# A nanobody against an archaeal RNA-free ribonuclease P

The starting design was a 121-residue nanobody that sat against the C-terminal region of RNA-free ribonuclease P from Thermococcus kodakarensis. All structures and effects on binding described here are a prediction model's estimates, not measurements.

Target sequence: MKFVLDTSIFVNPEVRKNFGDNPTEAMKTFLSYAEKLFGKVEFYMPPGIYREVMHFVDSEELRPAIELYIIKKPPNVHELKIPAFVVYELIEDIRRRIDKGLRVAEKAVRESVLDTDNVDNIIQKLRRNYRRALREGIVDSKEDFELILLAMELDATIVSADVGILTWAQKMGIKWVDSSVFREVLEGLVEKLEGKNL

Starting nanobody: EVQLVESGGGLVQPGGSLRLSCAASGFTFQQLGAIGWVRRAPGKGEELVAYVLTNLDVTDYADSVKGRFTISADISKNTAYLQMNSLRVEDTAVYYCAKLAGFKKRDFDHWGQGTLVTVSS

Here is the predicted structure of the unmutated complex.
């Protein structure tokens, strides 16, 4: 069985606390399960996610174990096929962001007529809200989409707490587990492997 | 809201077979979860006879049903199944589909209404 890991189990304070008080401790705890499950369970990360995690995990001592138990693999983007509805969803998401950006600009014009002495502040608010509107969407980054694509390629289960990633997993028929319960899943898999049952 | 609906119970002769179904709503089998079948016979407590993880190939069985019962999950139909073969009189019970509260716990947080299985000549 295969899992594709998001950053959240090592970095997100609300999720990471299940594994440790800091990213390095959370990684140590995860690696203890991965060692016990070696040969039965595989753990993958896209390179972008891996680099993000390694920014927060400050340990040269853990690096040999990380490289042994976490498989760094990019999705095969030149061979992988996606359902056509994904393209439709991306097109509609882009259109929605453009429309929101236009509405932000319209609001700024109306405000500038009502408060002509405050134009510089209105422009700063416009720039901030416009950037937010263009960034708002189903998938926030290339790295998030690489995680989805890798899971589809491997027929793997996504481990994440990101609503955007899990929404795409649901739409694409990709298996997933919430990061908040992942330690409990690992414990159950270890117990099953050690012959502990119902 | 999580809901579980059992079907497929009935009267069968010893040595016969039945297939129980558990249709789930309010959560999806694409999300990893644990579904179990629990039976209650007259004058006896509850027995967890089998469980399955919804999106992994992980199952387990009580010793009383190993080799006779098979549990499965169908992600596309959001439905779990219990195939009961070589049925015995002692398998007579109300069978409940249940969602486990966690992956280590035998505690159940959601229950179906149950389906009666009667094995008699």
């Amino acid at each position: 069985m295969k899992f594709v890991l998001d950053t959240s189990i090592f970095v997100n304070p609300e999720v990471r606390k299940n594994f440790g008080d800091n990213p390095t401790e959370a990684m140590k705890t995860f690696l203890s399960y991965a060692e016990k499950l070696f040969g039965k369970v595989e753990f993958y990360m896209p390179p972008g996610i891996y680099r993000e995690v390694m920014h927060f995990v400050d340990s040269e001592e853990l690096r040999p174990a990380i490289e042994l138990y976490i498989i760094k693999k990019p999705p095969n983007v030149h061979e992988l096929k996606i359902p056509a509805f994904v393209v439709y969803e991306l097109i509609e998401d882009i259109r929605r962001r453009i429309d929101k950006g236009l509405r932000v600009a319209e609001k700024a014009v109306r405000e500038s007529v009502l408060d002509t002495d405050n134009v510089d502040n209105i422009i700063q608010k416009l720039r901030r809200n416009y950037r937010r509107a263009l960034r708002e969407g189903i998938v926030d980054s290339k790295e998030d989409f690489e995680l989805i694509l890798l899971a589809m390629e491997l027929d793997a289960t996504i481990v994440s707490a990101d609503v955007g990633i899990l929404t795409w997993a649901q739409k694409m028929g990709i298996k997933w587990v919430d990061s908040s319960v992942f330690r409990e899943v690992l414990e159950g898999l270890v117990e099953k492997l050690e012959g502990k049952n119902l | 809201e999580v809901q579980l609906v059992e079907s497929g119970g009935g009267l069968v002769q010893p040595g016969g077979s039945l297939r129980l179904s558990c249709a789930a709503s309010g959560f999806t089998f694409q999300q990893l979860g644990a579904i179990g079948w629990v039976r209650r016979a007259p004058g006896k407590g509850e027995e967890l006879v089998a469980y399955v993880l919804t999106n992994l190939d992980v199952t387990d069985y009580a010793d009383s049903v190993k080799g006779r019962f098979t549990i499965s999950a169908d992600i596309s139909k959001n439905t779990a199944y219990l195939q009961m073969n070589s049925l015995r009189v002692e398998d007579t019970a109300v069978y409940y589909c249940a969602k486990l509260a966690g992956f280590k716990k035998r505690d159940f947080d959601h229950w179906g209404q149950g389906t009666l299985v009667t094995v008699s000549s």

Residues are numbered sequentially along each chain, without an antibody scheme. In CDR1, Q30 and L32 formed backbone-to-backbone hydrogen bonds with W176, in a strand of the target, and N55 of CDR2 bonded to the same backbone. F103 of CDR3 rested on a target helix at V181, E184 and V185. Farther along, binder D60 made a salt bridge with target K192, while binder L48 and Y51 met the target's terminal L198.

Each mutant was built from, and compared with, the best design so far, called the baseline.

## CDR1 and the neighbouring loops

Q30T+K104Y changed two loops. Q30 had hydrogen-bonded to target Q170 and W176 and lain against G173, while K104 had touched target E184. Predicted affinity fell steeply, and the nanobody could not be placed reliably. Threonine may have been too short to replace glutamine, though either mutation could have been responsible.

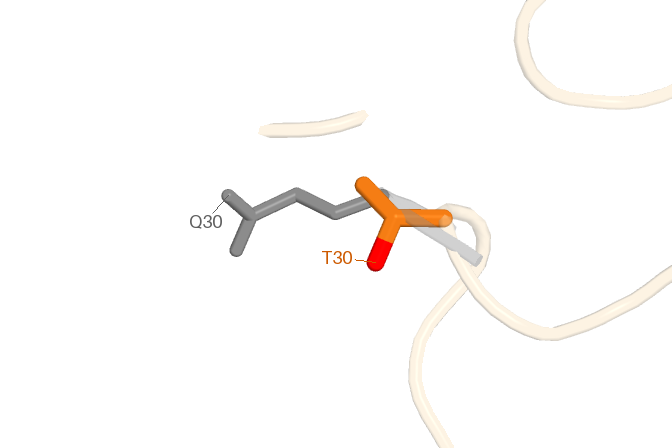
Q30T with the binders superposed, old side chain gray and new orange; target residues, otherwise blue, are too distant to draw. In every panel, a dashed line is a polar contact in that particular model; the description keeps to bonds found in a majority of the models.

Q30Y+L32I+N55D altered residues that all bonded to the backbone of target W176, with L32 also covering target V177 and V185. This was a far poorer predicted binder, with no dependable orientation. Changing bulk, branching and charge together may have disturbed the pairing with the strand.

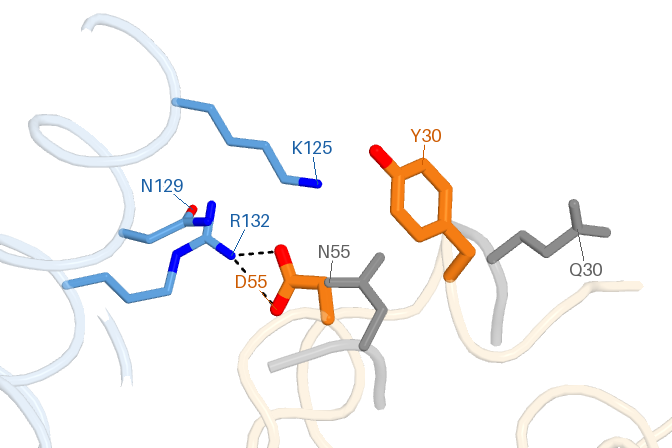
Q30Y and N55D, binders superposed, with target K125, N129 and R132.

In Q31W+N55L+F103Y, the old residues had touched target W176, target K175 and W176, and the target helix, respectively. The mutant was expected to be a much weaker binder, and its position was uncertain. Leucine cannot make asparagine's side-chain hydrogen bonds, which offers one possible explanation.

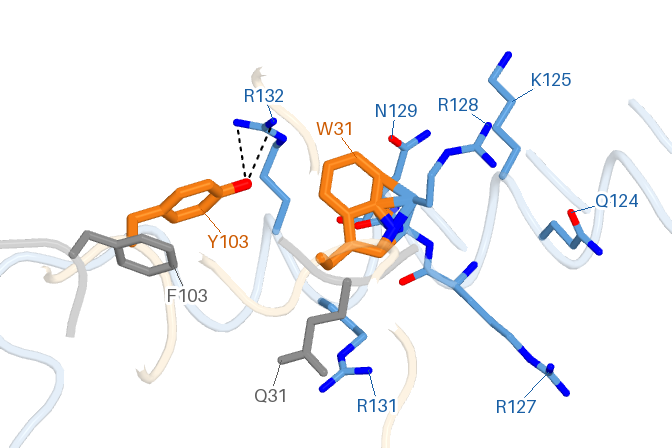
Q31W and F103Y, binders superposed, with target residues including Q124, R128 and R132.

A34L+V52I+F103Y combined the same mutation at the helix with larger side chains at two positions lacking regular target contact. Predicted affinity dropped sharply, and no clear arrangement emerged. Extra bulk might have displaced the loops, but the cause could not be assigned.

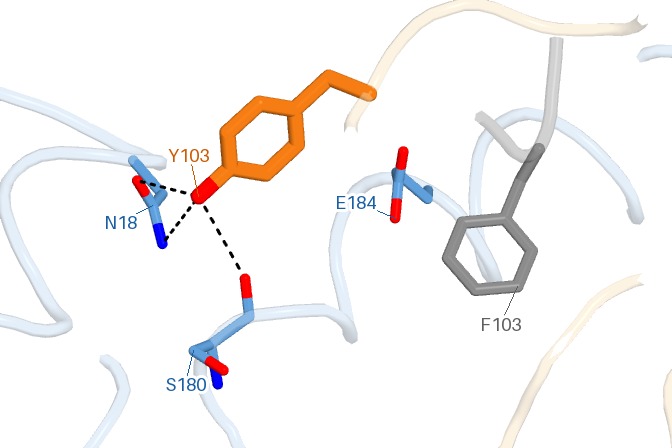
F103Y, binders superposed, with target N18, S180 and E184.

## CDR2 and the tip of CDR3

V52I+V58L enlarged two CDR2 valines: V52 had no consistent partner, and V58 only grazed target M1 and L189. Predicted affinity was essentially unchanged, so neither mutation was kept. L58 settled against M1 and L189, but binder T28 and L48 lost contacts and Q30 rearranged its hydrogen bonds. Gains and losses may have cancelled.

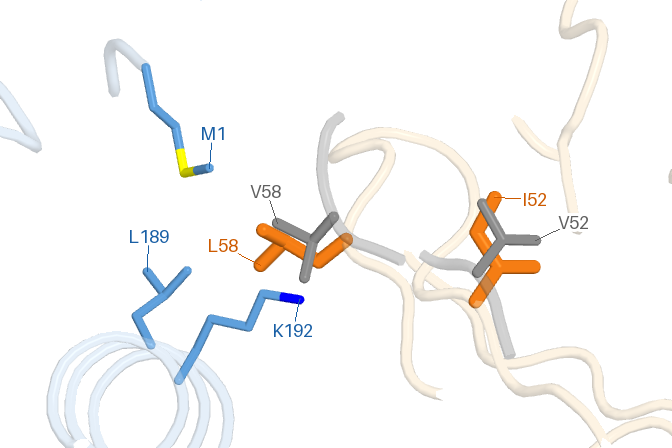
V58L and V52I with target M1, L189 and K192.

N55I+F103D replaced the asparagine beside target K175 and W176 and the ring on the helix. The result was a far poorer predicted binder without a settled binding mode. Isoleucine offers no side-chain hydrogen bond, and aspartate would face valines and the acidic target E184, so both were plausible liabilities.

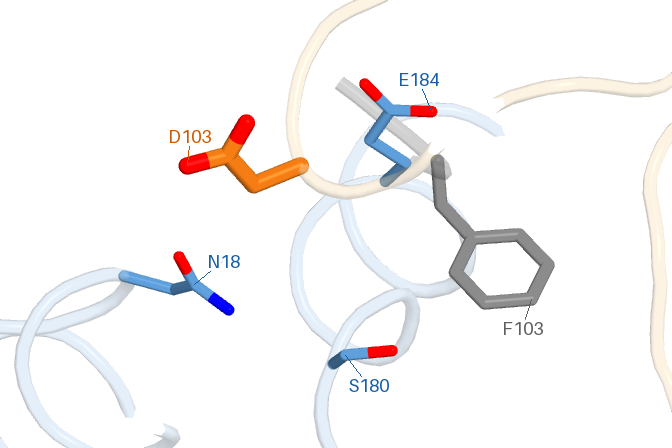
F103D, binders superposed, with target N18, S180 and E184.

Q31V+L32M+V58K changed two residues lying along target W176 and the valine near target M1 and L189. A large fall in predicted affinity followed. The modelled complex was too uncertain to explain it, although lysine would seem ill suited to those nonpolar neighbours.

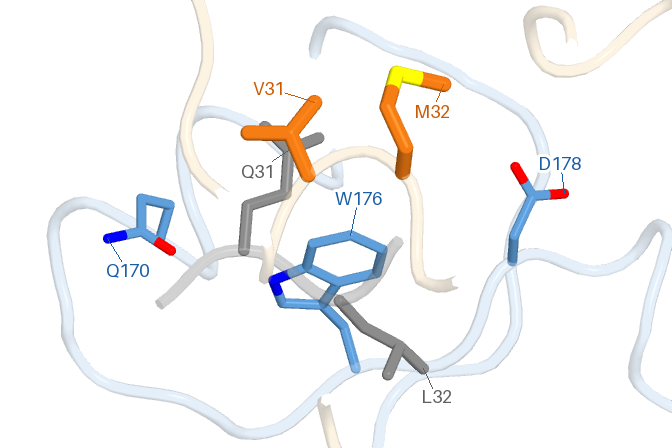
L32M and Q31V, binders superposed, with target Q170, W176 and D178.

G102N+F103R altered the CDR3 tip, where G102 had brushed target E184 and F103 had covered V181, E184 and V185. This mutant was expected to bind far more weakly and found no convincing placement. Any attraction between arginine and E184 apparently failed to offset the loss of the ring or of glycine's flexibility.

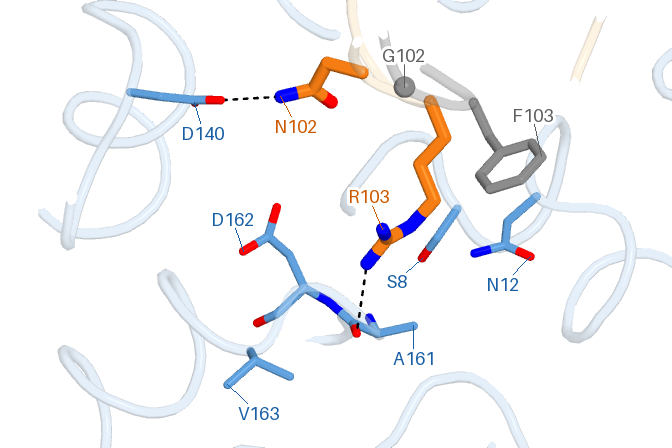
F103R and G102N, binders superposed, with target residues including S8, D140 and D162.

In L32F+T59D, the leucine had contacted target W176, V177 and V185, and the threonine's backbone had bonded to target K192. Predicted affinity was much lower. With no trustworthy geometry, the effect of the larger ring could not be separated from that of a new negative charge beside binder D60.

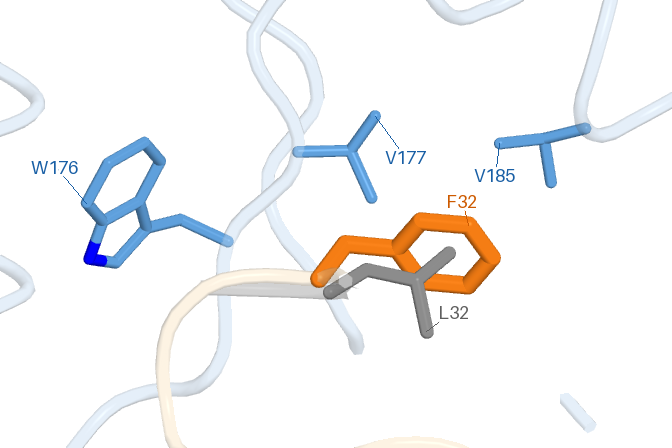
L32F with target W176, V177 and V185.

F103K changed only the residue lying on target V181, E184 and V185. It was a far poorer predicted binder and could not be positioned with confidence. This single mutation suggested that the helix needed a broad nonpolar surface more than a countercharge for E184. The starting design remained the baseline.

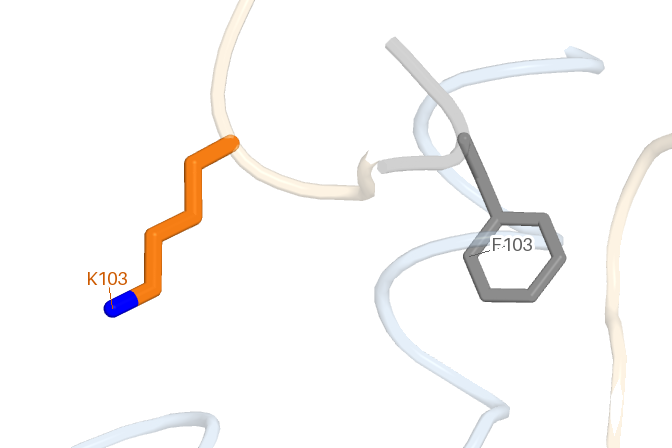
F103K, binders superposed, with no target residue near enough to draw.

## The target strand and the loops around it

Q30L+L100A+A101L replaced the glutamine that met target Q170, G173 and W176, and swapped two CDR3 residues with no regular target contact. Predicted affinity rose, and all three mutations entered the baseline. L30 kept the backbone bond to W176 and lay against target Q170, G173, K175 and W176, while A100 and L101 still had no steady partner. Binder T28 left target Q170, and D60 lost its hydrogen bond to target L198. Nonpolar packing by L30 was a likely benefit, though this mutant alone could not establish it.

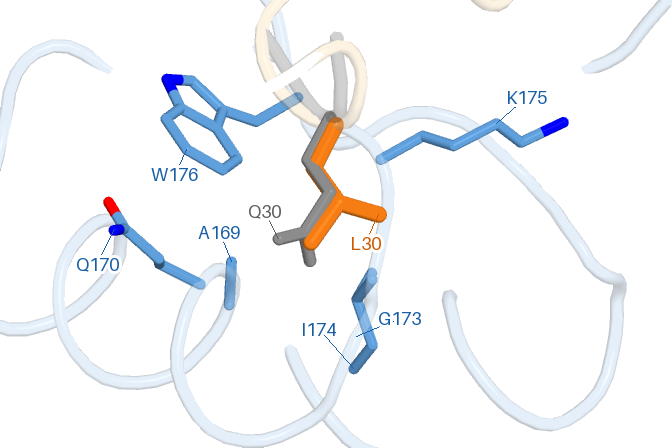
Q30L with target A169, Q170 and G173 through W176.

T28M+G102R changed a threonine now resting on target W176 and the glycine at the edge of target E184. The mutant was a poorer predicted binder and was set aside. R102 formed a salt bridge with E184, but binder F103 lost its contacts with that residue, and M28 only skimmed target Q170. The ion pair, even with small gains elsewhere, apparently did not repay these losses.

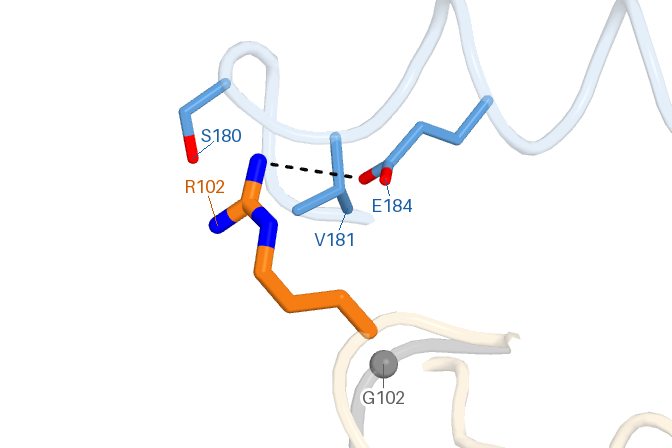
G102R with target S180, V181 and E184.

L30Q restored glutamine in place of the leucine spanning target Q170, G173, K175 and W176. Predicted affinity fell. Q30 hydrogen-bonded to the backbones of target A169, Q170 and I174, but no longer packed against Q170 or K175. This reversion isolated a contribution from leucine, which was retained. Glutamine's bonds may have done little more than replace those it made with water.

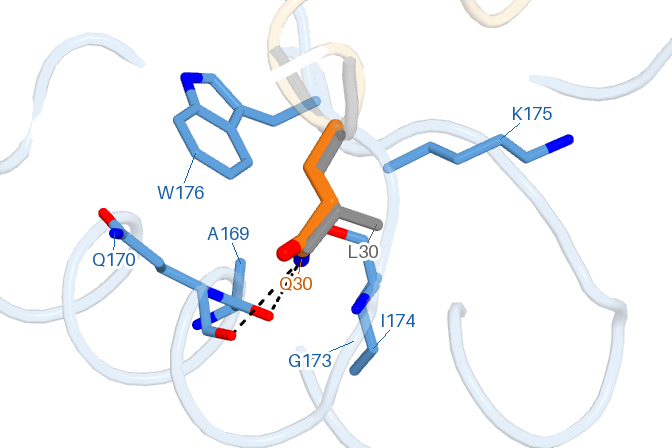
L30Q with target A169, Q170 and G173 through W176.

T28H+L30D changed two residues that leaned on target W176. The mutant was expected to be a much weaker binder, and its placement was unreliable. Burying aspartate near backbone carbonyls would probably be costly, although histidine might also have contributed.

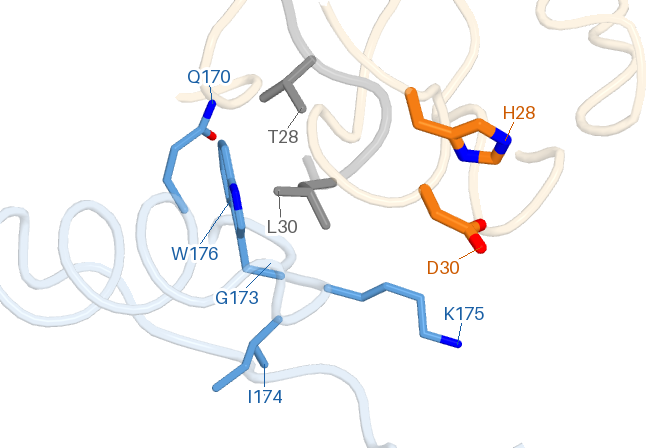
L30D and T28H with target Q170 and G173 through W176.

In Q31I+L32F+L56M, Q31 had touched target W176, L32 target W176, V177 and V185, and L56 target M1 and F3. Predicted affinity held about level, and the baseline stood. I31 shifted to target L166, F32 preserved leucine's contacts, and M56 additionally reached V185, while binder F103 lost some contact with the helix. Phenylalanine could therefore fit at position 32, hinting that T59D or the different background explained its earlier result.

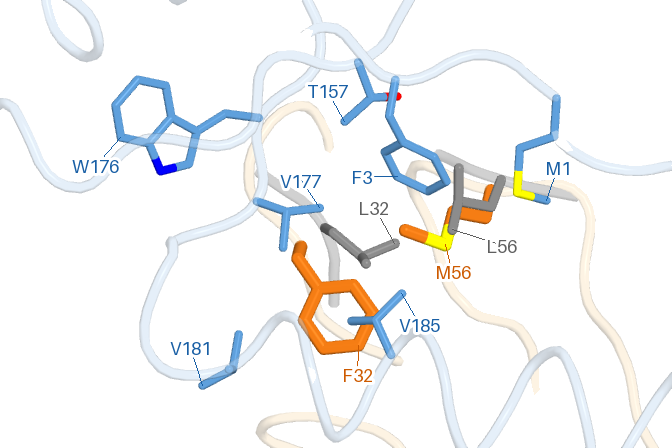
L32F and L56M with target residues including M1, F3, W176, V177 and V185.

## CDR3 along the helix, and CDR1 at the strand

Q31M+F103R+K105L replaced residues touching target W176, the target helix and target L198, respectively. Predicted affinity fell a long way, leaving no well-defined complex. The mutations were not separated, but the result matched those of the other mutants with a charge at position 103.

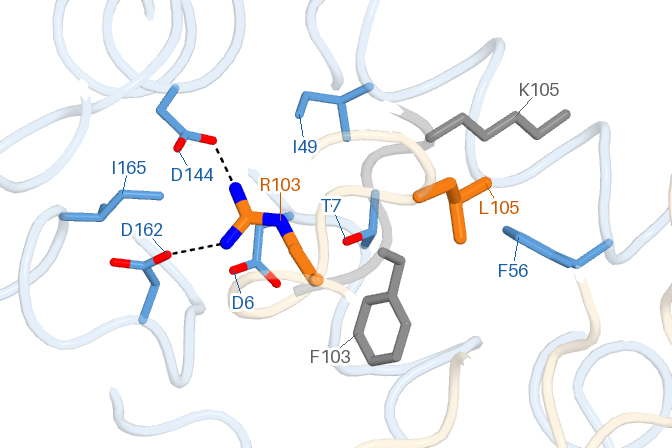
F103R and K105L, binders superposed, with target residues including D6, D144 and D162.

D107S removed a CDR3 charge that had no persistent target contact. This was a slightly better predicted binder and became the baseline. S107 did not engage the target either, but binder D60 gained packing against target N197 and a hydrogen bond to the backbone of L198. The effect was presumably indirect.

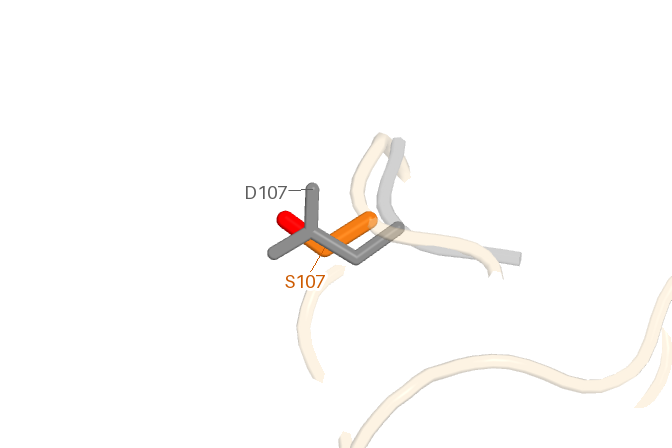
D107S, with no target residue near enough to draw.

F103Y+R106Y changed the ring that now rested on target V181 and V185, along with an arginine lacking a regular partner. Predicted affinity rose slightly, and both mutations were carried forward. Y103 lay along target E184, V185, G188 and L189 and hydrogen-bonded to the backbone of G188, while Y106 just reached target L198. Binder L101 now covered target V181, and K104 met target E184. Tyrosine may have helped by adding a polar tip to an aromatic face, but the credit belonged to the pair. The earlier losses with F103Y probably reflected its companion mutations or background.

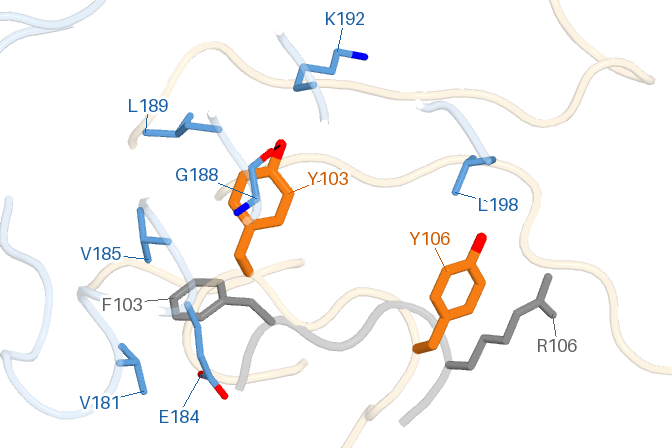
F103Y and R106Y with target residues including V181, E184, V185, G188 and L198.

L30Q was then made in this baseline, where leucine still touched target Q170, G173, K175 and W176. This time the mutant was a far poorer predicted binder. Q30 made the same bonds as in the previous reversion, but binder L56, L101 and Y103 lost packing against target F3, V181 and V185, respectively. New polar contacts from binder K105 to target E191 and N197 did not compensate. L30 may therefore have helped to seat the whole nanobody.

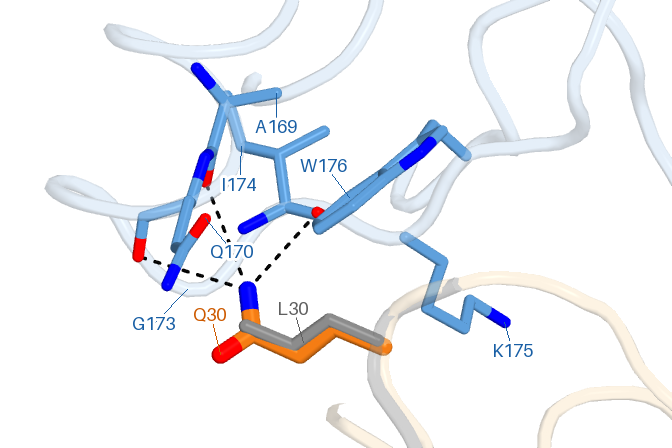
L30Q with target A169, Q170 and G173 through W176.

## The interface as a whole

The best design carried Q30L+L100A+A101L+F103Y+R106Y+D107S. It was a far better predicted binder than the starting nanobody, although confidence in its modelled interface was only moderate.

Final nanobody: EVQLVESGGGLVQPGGSLRLSCAASGFTFLQLGAIGWVRRAPGKGEELVAYVLTNLDVTDYADSVKGRFTISADISKNTAYLQMNSLRVEDTAVYYCAKALGYKKYSFDHWGQGTLVTVSS

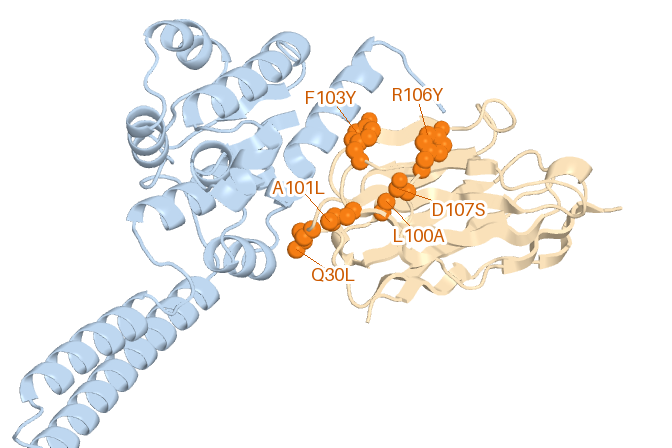
The final complex, with the target pale blue, the binder pale orange and side chains that differ from the start as orange spheres.

The predictions favor a binder that pairs its backbone with target W176 through positions 30 and 32 and surrounds that pairing with nonpolar side chains. Leucine at 30 has the clearest support, since it outperformed glutamine in two backgrounds. Position 32 suits leucine, and accepted phenylalanine in one combination. Against the target helix, position 103 calls for an aromatic ring, either phenylalanine or, in the final background, tyrosine.

The supporting contacts were less directly tested: binder N55 at the strand, a nonpolar residue at 56 against target M1 and F3, D60 opposite target K192, and L48, Y51 and K105 around target L198. The predictions argue most strongly against a charge at 103. Aspartate at 30 and replacements of N55 also fared badly, though only in combinations. Extra hydrogen bonds or salt bridges were not favored when they came at the expense of packing on the strand and helix.